The binder, a nanobody, covered a stretch of β-strands on a YbjN domain-containing protein from Actinomycetes, together with adjoining loops and a helical edge. This surface mixed aromatic and aliphatic side chains with polar and charged ones. All structures and outcomes were computed, with effects on binding inferred from models of the complex rather than measured.

Target sequence: MGEEISHREAVAEVLRAALDDSGIAWDQPSSDPWTFVAQLPGTRKLSTTCSLRVGEQTLSLNAFVVRRPDENFEEFYRWMLERNTRIYGLSYALDRLGDVYLVGRLPLSAVTPDEIDRLLGTVLENADEPFNQLLELGFASAIRREWEWRVKRGESTRNLEAFGRITGADE

Starting nanobody, numbered sequentially along the chain: EVQLVESGGGLVQAGGSLRLSCVASGIDASLNHMAWYRQPPGNERDWVATIQGDLTTYADSVKGRFTVSRDNAKNTLYLQMNSLEPEDTATYYCWDQGRLIWGQGTLVTVSS

Computed backbone of the complex, before any changes:
Amino acid sequence: MGEEISHREAVAEVLRAALDDSGIAWDQPSSDPWTFVAQLPGTRKLSTTCSLRVGEQTLSLNAFVVRRPDENFEEFYRWMLERNTRIYGLSYALDRLGDVYLVGRLPLSAVTPDEIDRLLGTVLENADEPFNQLLELGFASAIRREWEWRVKRGESTRNLEAFGRITGADE
Amino acid sequence: EVQLVESGGGLVQAGGSLRLSCVASGIDASLNHMAWYRQPPGNERDWVATIQGDLTTYADSVKGRFTVSRDNAKNTLYLQMNSLEPEDTATYYCWDQGRLIWGQGTLVTVSS
Repeated sequence: MGEEISHREAVAEVLRAALDDSGIAWDQPSSDPWTFVAQLPGTRKLSTTCSLRVGEQTLSLNAFVVRRPDENFEEFYRWMLERNTRIYGLSYALDRLGDVYLVGRLPLSAVTPDEIDRLLGTVLENADEPFNQLLELGFASAIRREWEWRVKRGESTRNLEAFGRITGADE
Repeated sequence: EVQLVESGGGLVQAGGSLRLSCVASGIDASLNHMAWYRQPPGNERDWVATIQGDLTTYADSVKGRFTVSRDNAKNTLYLQMNSLEPEDTATYYCWDQGRLIWGQGTLVTVSS
């Protein structure tokens, strides 16, 4: 007896193959085998965790960007809302705790290897590339305190190099 | 601000088990976006496991042997490591994905 593959299963296979071909580390949680959690390597962040769920009608994407900001909420959220007008297929959103994600959804019929590639690239463009800018907008006081503490303790400040305007190291 | 301290590493024979802990100190009690990485001697850091909300995911090399869990009341992330192999020898780090914060690491050595 031959096996028939549902459209949902066929899309899941497309996603699995695309992730394998890219060399991206990924897993499916045992609690939900329709969810694929990928670790997208970045240059500002070590990785961006991107969750893709193959639903019955849509592929849903949810990528963690940054935790809830400490300060400067108006400028922080305005920056995201303005950028949302230019992002392909995804939008910045907050969860109920205020943590920031990129979210999007596309119909299963639109899922192709090229579209997956495009969406993952969009995640990196909007979660990784601007990460330092987001930290400067929403976490400047925390960055300054961390710099001062590491300097006082004689610890490495390498992870704070990009923030010289905030720390004063650019003087 | 958040500080991460790993503990529980040590020397263990192949087939043995260890449980690593990562204690978060500071005002932020949320451990919703955490990961474990490991750095084998002379190599780069490799992803081991992620916990995001209630979802846990694992690198292929550790699936079925390692389990990540969280105790929010203690602000502690755990990595239970079973059926350890010499290839698991590494310094293990917990990672807060949103803050670029690592702990100092805890060394695990698995002897044959």

In the starting model, the binder's CDR2 lay against target D27, P29 and V37, while CDR1 met target F64 and Y101. CDR3 reached target L46, T49, F64, R67 and L135, and framework residues also contributed. Each design was built on and compared with the best so far, called the parent.

The swap T57→D in CDR2 was predicted to impair binding severely. The threonine had rested against target D27, P29 and V37, whereas the aspartate design could not be placed reliably. A carboxylate here probably repelled target D27 and suited the nonpolar neighbours poorly.

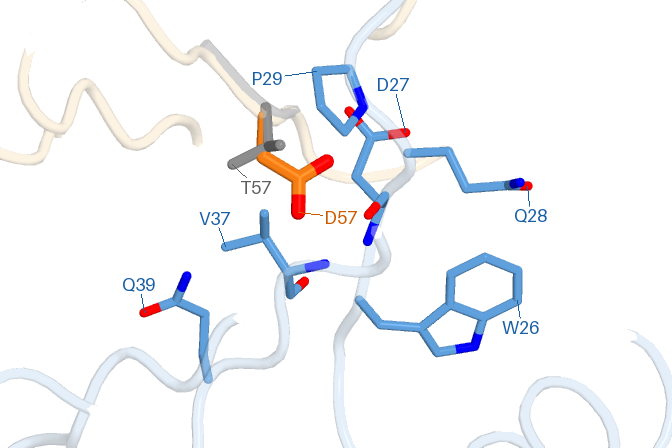
T57→D is overlaid on the parent's pose near target D27, P29 and V37, with the old side chain gray, the new one orange and target residues blue. Each close-up shows one of several predicted models, with close polar atoms joined by dashes; some don't hold up in repeat predictions, and the text doesn't count them.

With T57→R, predicted affinity also fell sharply. Arginine could in principle pair with target D27, but no dependable binding mode emerged. The space threonine had occupied beside target P29 and V37 may have been too tight for a long, charged side chain.

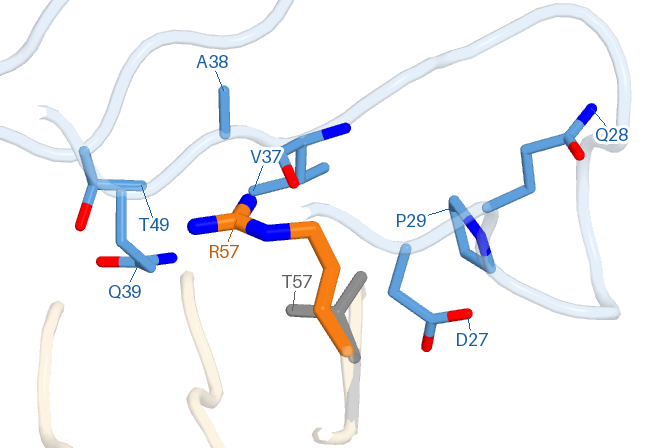
T57→R is overlaid on the parent's pose beside target D27, P29, V37 and Q39.

H33→S + R99→L was expected to reduce affinity. In CDR1, serine kept the histidine's contact with target F64 but lost its packing and hydrogen bond with target Y101, which bonded to binder N32 instead. In CDR3, leucine removed a positive charge near target R67 and touched both R67 and target F139. The loss at position 33 may have outweighed that relief, although the swaps were not tested separately.

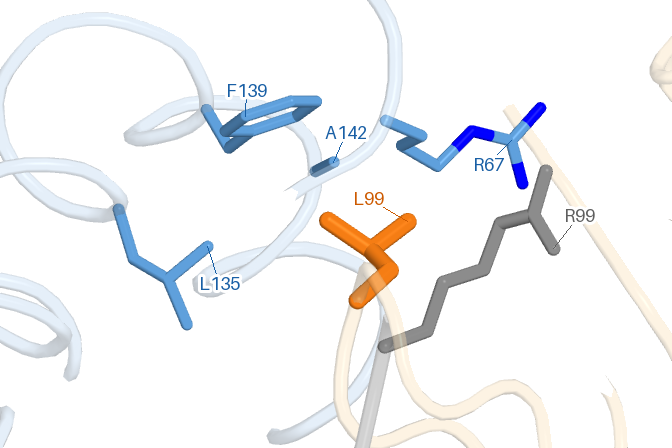
R99→L is shown with target R67, L135 and F139.

Q97→W in CDR3 was expected to hurt greatly. Glutamine had formed a hydrogen bond with target T49 while lying against target F64, and with tryptophan the complex became uncertain. The rigid indole probably could not reproduce that polar contact in the room available.

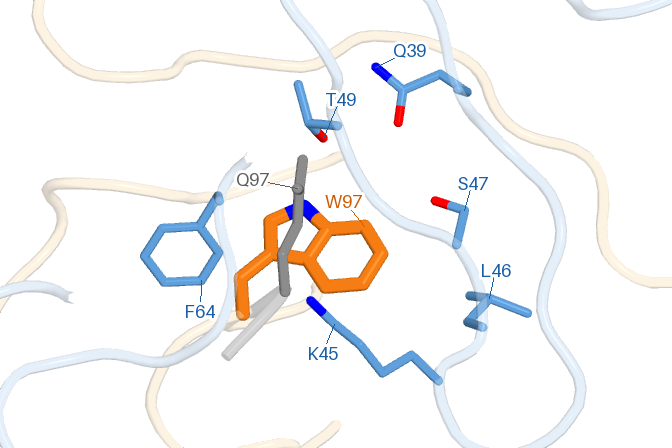
Q97→W is shown among target L46, S47, T49 and F64.

Predicted affinity dropped steeply with H33→F. Histidine had contacted target F64 and Y101, but the phenylalanine design gave no trustworthy arrangement. The new ring was somewhat larger and unable to hydrogen-bond to target Y101, and either difference could have mattered.

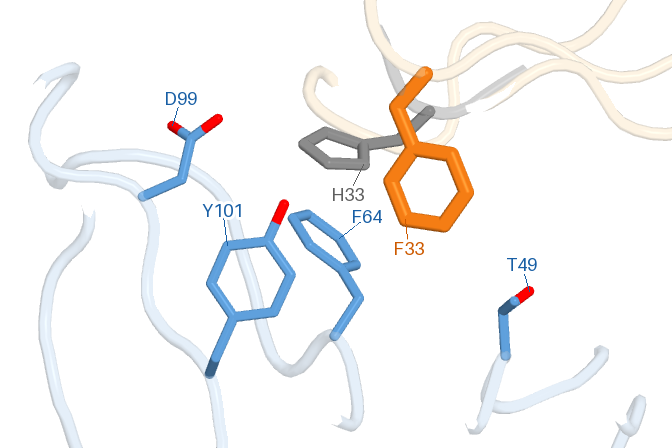
H33→F is shown beside target F64, D99 and Y101.

N32→S + G98→S was predicted to impair binding heavily. Binder N32 had only grazed target L97, and binder G98 had lain loosely near target F64, V66, R67, F131 and L135. These faint contacts did not explain why the model became unreliable, and neither swap could be singled out.

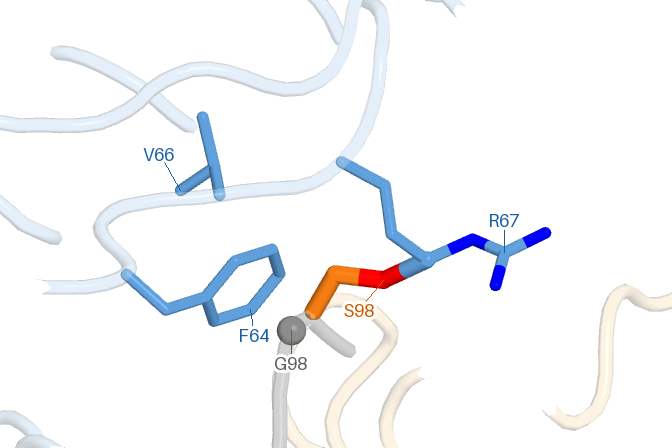
G98→S is shown near target F64, V66 and R67.

T57→V + W95→T left predicted affinity about the same, so the parent was kept. Valine, close to threonine in shape, preserved the contacts with target D27, P29 and V37. Threonine at binder position 95 gave up the tryptophan's contact with target L46, and the hydrogen bond from binder T50 to target Q39 also disappeared. The swaps may each have been neutral or may have offset one another.

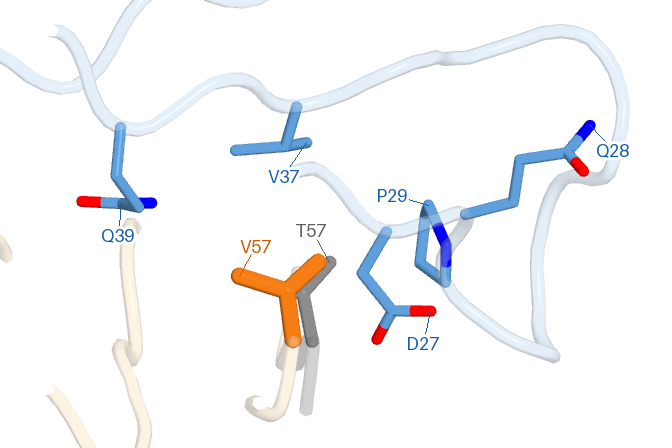
T57→V is shown with target D27, P29 and V37.

H33→Y was expected to reduce affinity greatly. No credible interface replaced the one in which histidine had met target F64 and Y101. Tyrosine can form hydrogen bonds, but its hydroxyl lies much farther from the backbone than the histidine nitrogens. Together with the phenylalanine result, this suggested that larger rings fitted poorly.

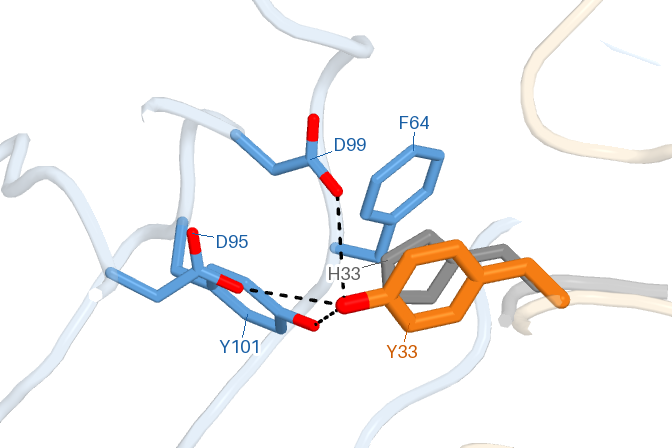
H33→Y is shown near target F64, D95, D99 and Y101.

Q52→N in CDR2 made little difference to predicted binding and was not retained. Glutamine had merely brushed target T49 and S51, and the shorter amide brushed only T49, consistent with a peripheral role. Elsewhere, binder W102 gained a backbone hydrogen bond to target R150, while binder T50 lost its bond to target Q39.

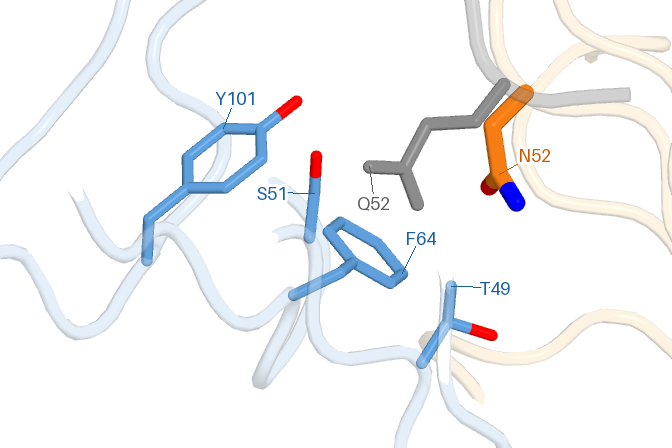
Q52→N is shown beside target T49 and S51.

For H33→Y + Y58→H, predicted affinity fell far below that of the parent. Binder Y58 had held target D27 through a backbone hydrogen bond, but the new model was too uncertain to show whether this survived. Since H33→Y alone had fared similarly, the effect of Y58→H remained unknown.

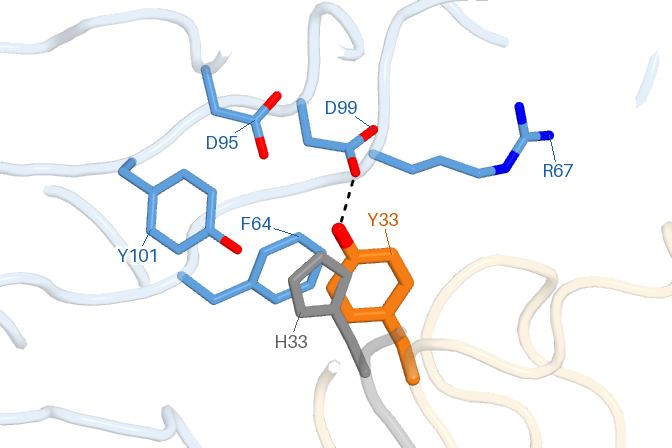
The H33→Y swap of this pair is shown with target F64, R67, D99 and Y101.

T57→A was predicted to improve binding, and this design became the parent. Alanine still touched target D27 and V37, although neither it nor binder L55 now reached target P29. The contacts alone did not explain the gain. A small, uncharged side chain may have let CDR2 settle more comfortably, which would agree with the poor results for aspartate and arginine.

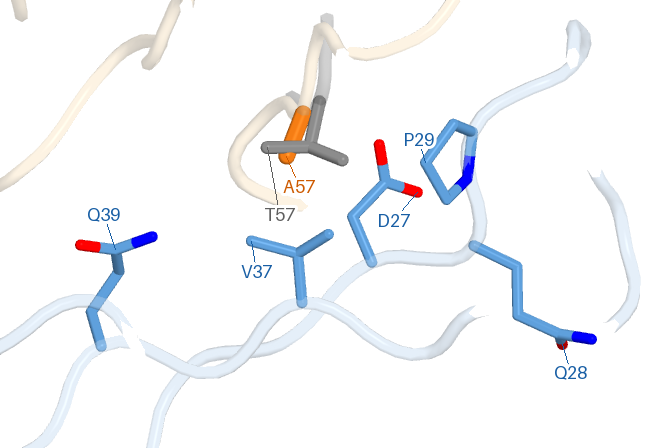
T57→A is shown against target D27, P29 and V37.

Predicted affinity rose again with G98→R, which was carried forward alongside A57. Where glycine had scarcely met the surface, arginine lay against target F64 and R67, made a backbone hydrogen bond to R67 and formed a salt bridge with target D99. Binder H33 lost its packing with target Y101 and a hydrogen bond it had made to target D99 in the parent. The arginine probably more than compensated, its long stem covering the aromatic ring while its charged tip reached the carboxylate.

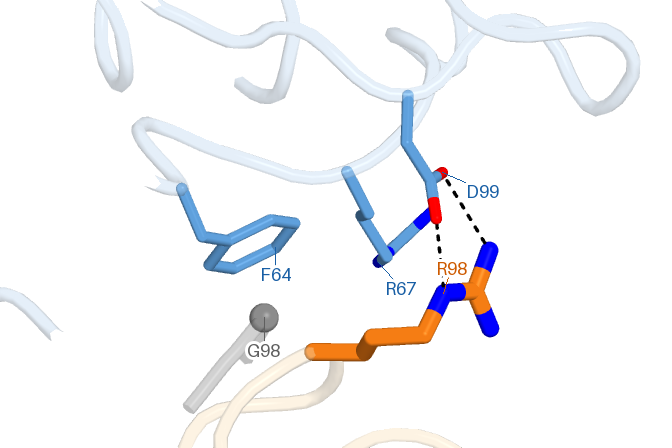
G98→R is shown with target F64, R67 and D99.

Q97→E was expected neither to help nor to hurt, and the parent stood. Glutamate retained the hydrogen bond to target T49 and the contact with target F64. Binder T50 regained its bond to target Q39, while binder R98 lost its backbone bond to target R67. Set beside the tryptophan result, this suggested that shape and hydrogen bonding mattered more than charge at position 97.

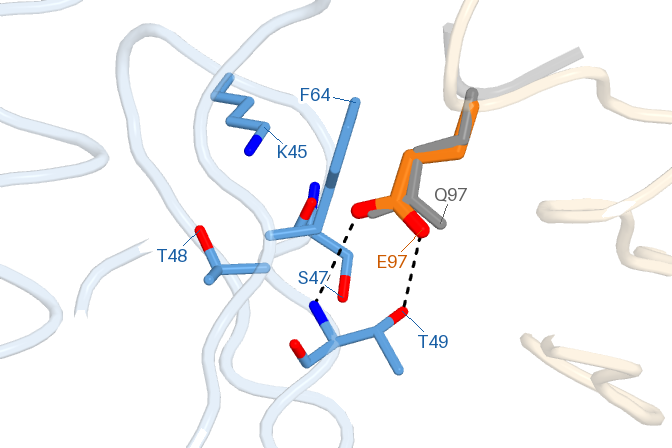
Q97→E is shown among target K45, S47, T49 and F64.

L100→K in CDR3 was predicted to impair binding strongly. In the parent, leucine nestled against target F131 and L135, a hydrophobic patch on the helical edge. Lysine kept only the F131 contact, and binder R98 lost its backbone bond to target R67. Bringing a charge to this nonpolar patch was probably costly.

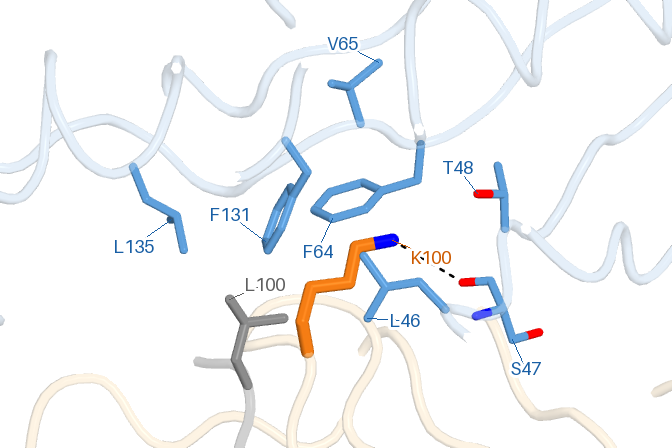
L100→K is shown near target L46, F64, F131 and L135.

L100→F likewise brought a large fall in predicted affinity. Phenylalanine touched target F131 but, like lysine, lost target L135. Hydrophobicity alone therefore seemed insufficient, and the branched shape of leucine may have been what allowed it to engage both residues.

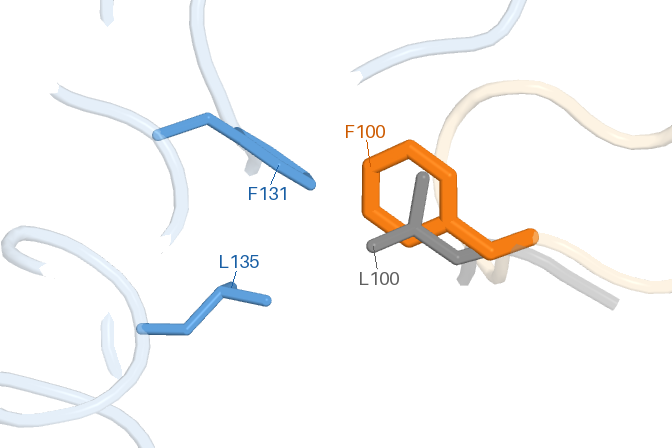
L100→F is shown beside target F131 and L135.

H33→W + T50→H was expected to hurt badly. Tryptophan spread over target T49, F64 and Y101 without the histidine's hydrogen bond to Y101. The new H50 pressed against target T49, which threonine had only skimmed. Meanwhile, binder W95 lost contact with target L46, and binder L100 with target L135. The added bulk may have displaced CDR3, though the share of each swap was unresolved.

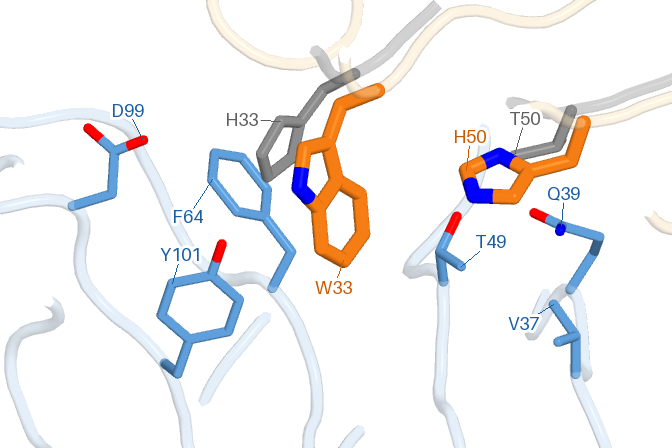
H33→W + T50→H is shown with target Q39, T49, F64 and Y101.

H33→N + R99→F was expected to enhance affinity, and both swaps joined the parent. Asparagine preserved the contact with target F64 and the hydrogen bond to target Y101, a bond that serine had not made. Phenylalanine rested against target R67, which the binder's arginine had only lightly touched. Replacing a like charge with an aromatic ring plausibly suited that guanidinium group, but the gain could be assigned only to the pair.

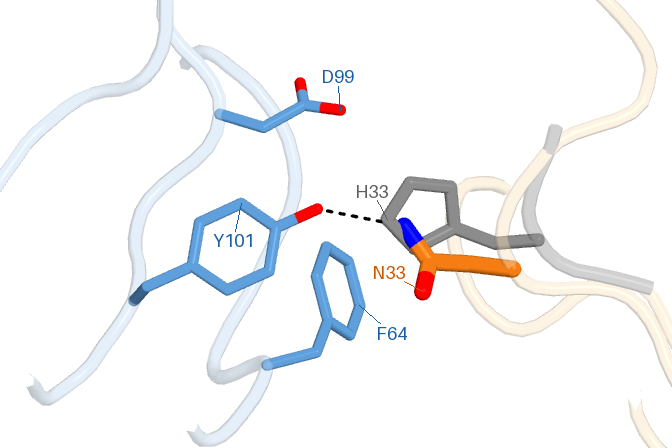
H33→N is shown near target F64, D99 and Y101.

Predicted affinity was essentially unchanged by Y58→I, which was not adopted. Isoleucine kept the backbone hydrogen bond to target D27, and binder Q52 gained a contact with target T49. An interaction made through the main chain probably depended little on the side chain.

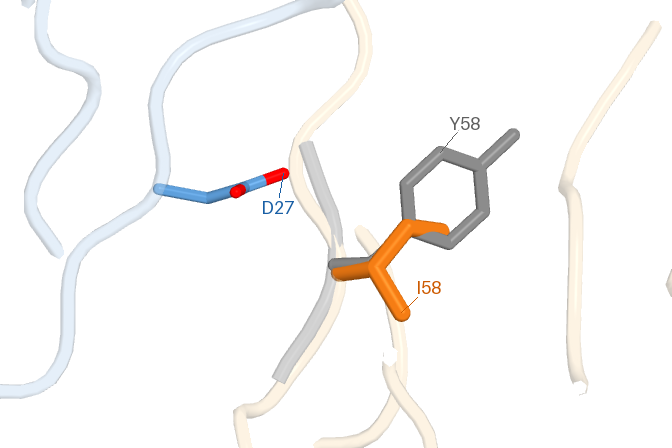
Y58→I is shown with target D27.

The best design overall carried H33→N + T57→A + G98→R + R99→F. Its interface was modelled with confidence, and its predicted binding was far better than that of the starting nanobody.

Final sequence: EVQLVESGGGLVQAGGSLRLSCVASGIDASLNNMAWYRQPPGNERDWVATIQGDLTAYADSVKGRFTVSRDNAKNTLYLQMNSLEPEDTATYYCWDQRFLIWGQGTLVTVSS

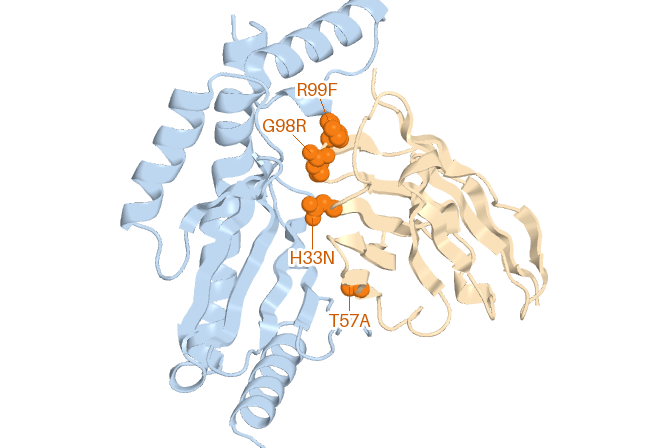
The whole final complex is shown with the target pale blue, the binder pale orange and the side chains that differ from the start as orange spheres.

Taken together, the predictions favored a binder that surrounded target F64 with closely fitting side chains. These were a compact polar residue at binder position 33 to bond with target Y101, glutamine or glutamate at 97 to bond with target T49, and arginine at 98 to reach target D99. They also favored leucine at binder position 100 against target F131 and L135, alanine at 57 beside target D27 and V37, and, at least in combination with N33, phenylalanine at 99 against target R67. Around this core, binder Y37, W95 and W102 enclosed target L46, while binder Y58 and K63 held target D27 through a backbone hydrogen bond and a salt bridge, respectively. The predictions argued against charged residues at binder position 57, rings larger than histidine at 33, tryptophan at 97, and lysine or phenylalanine at 100.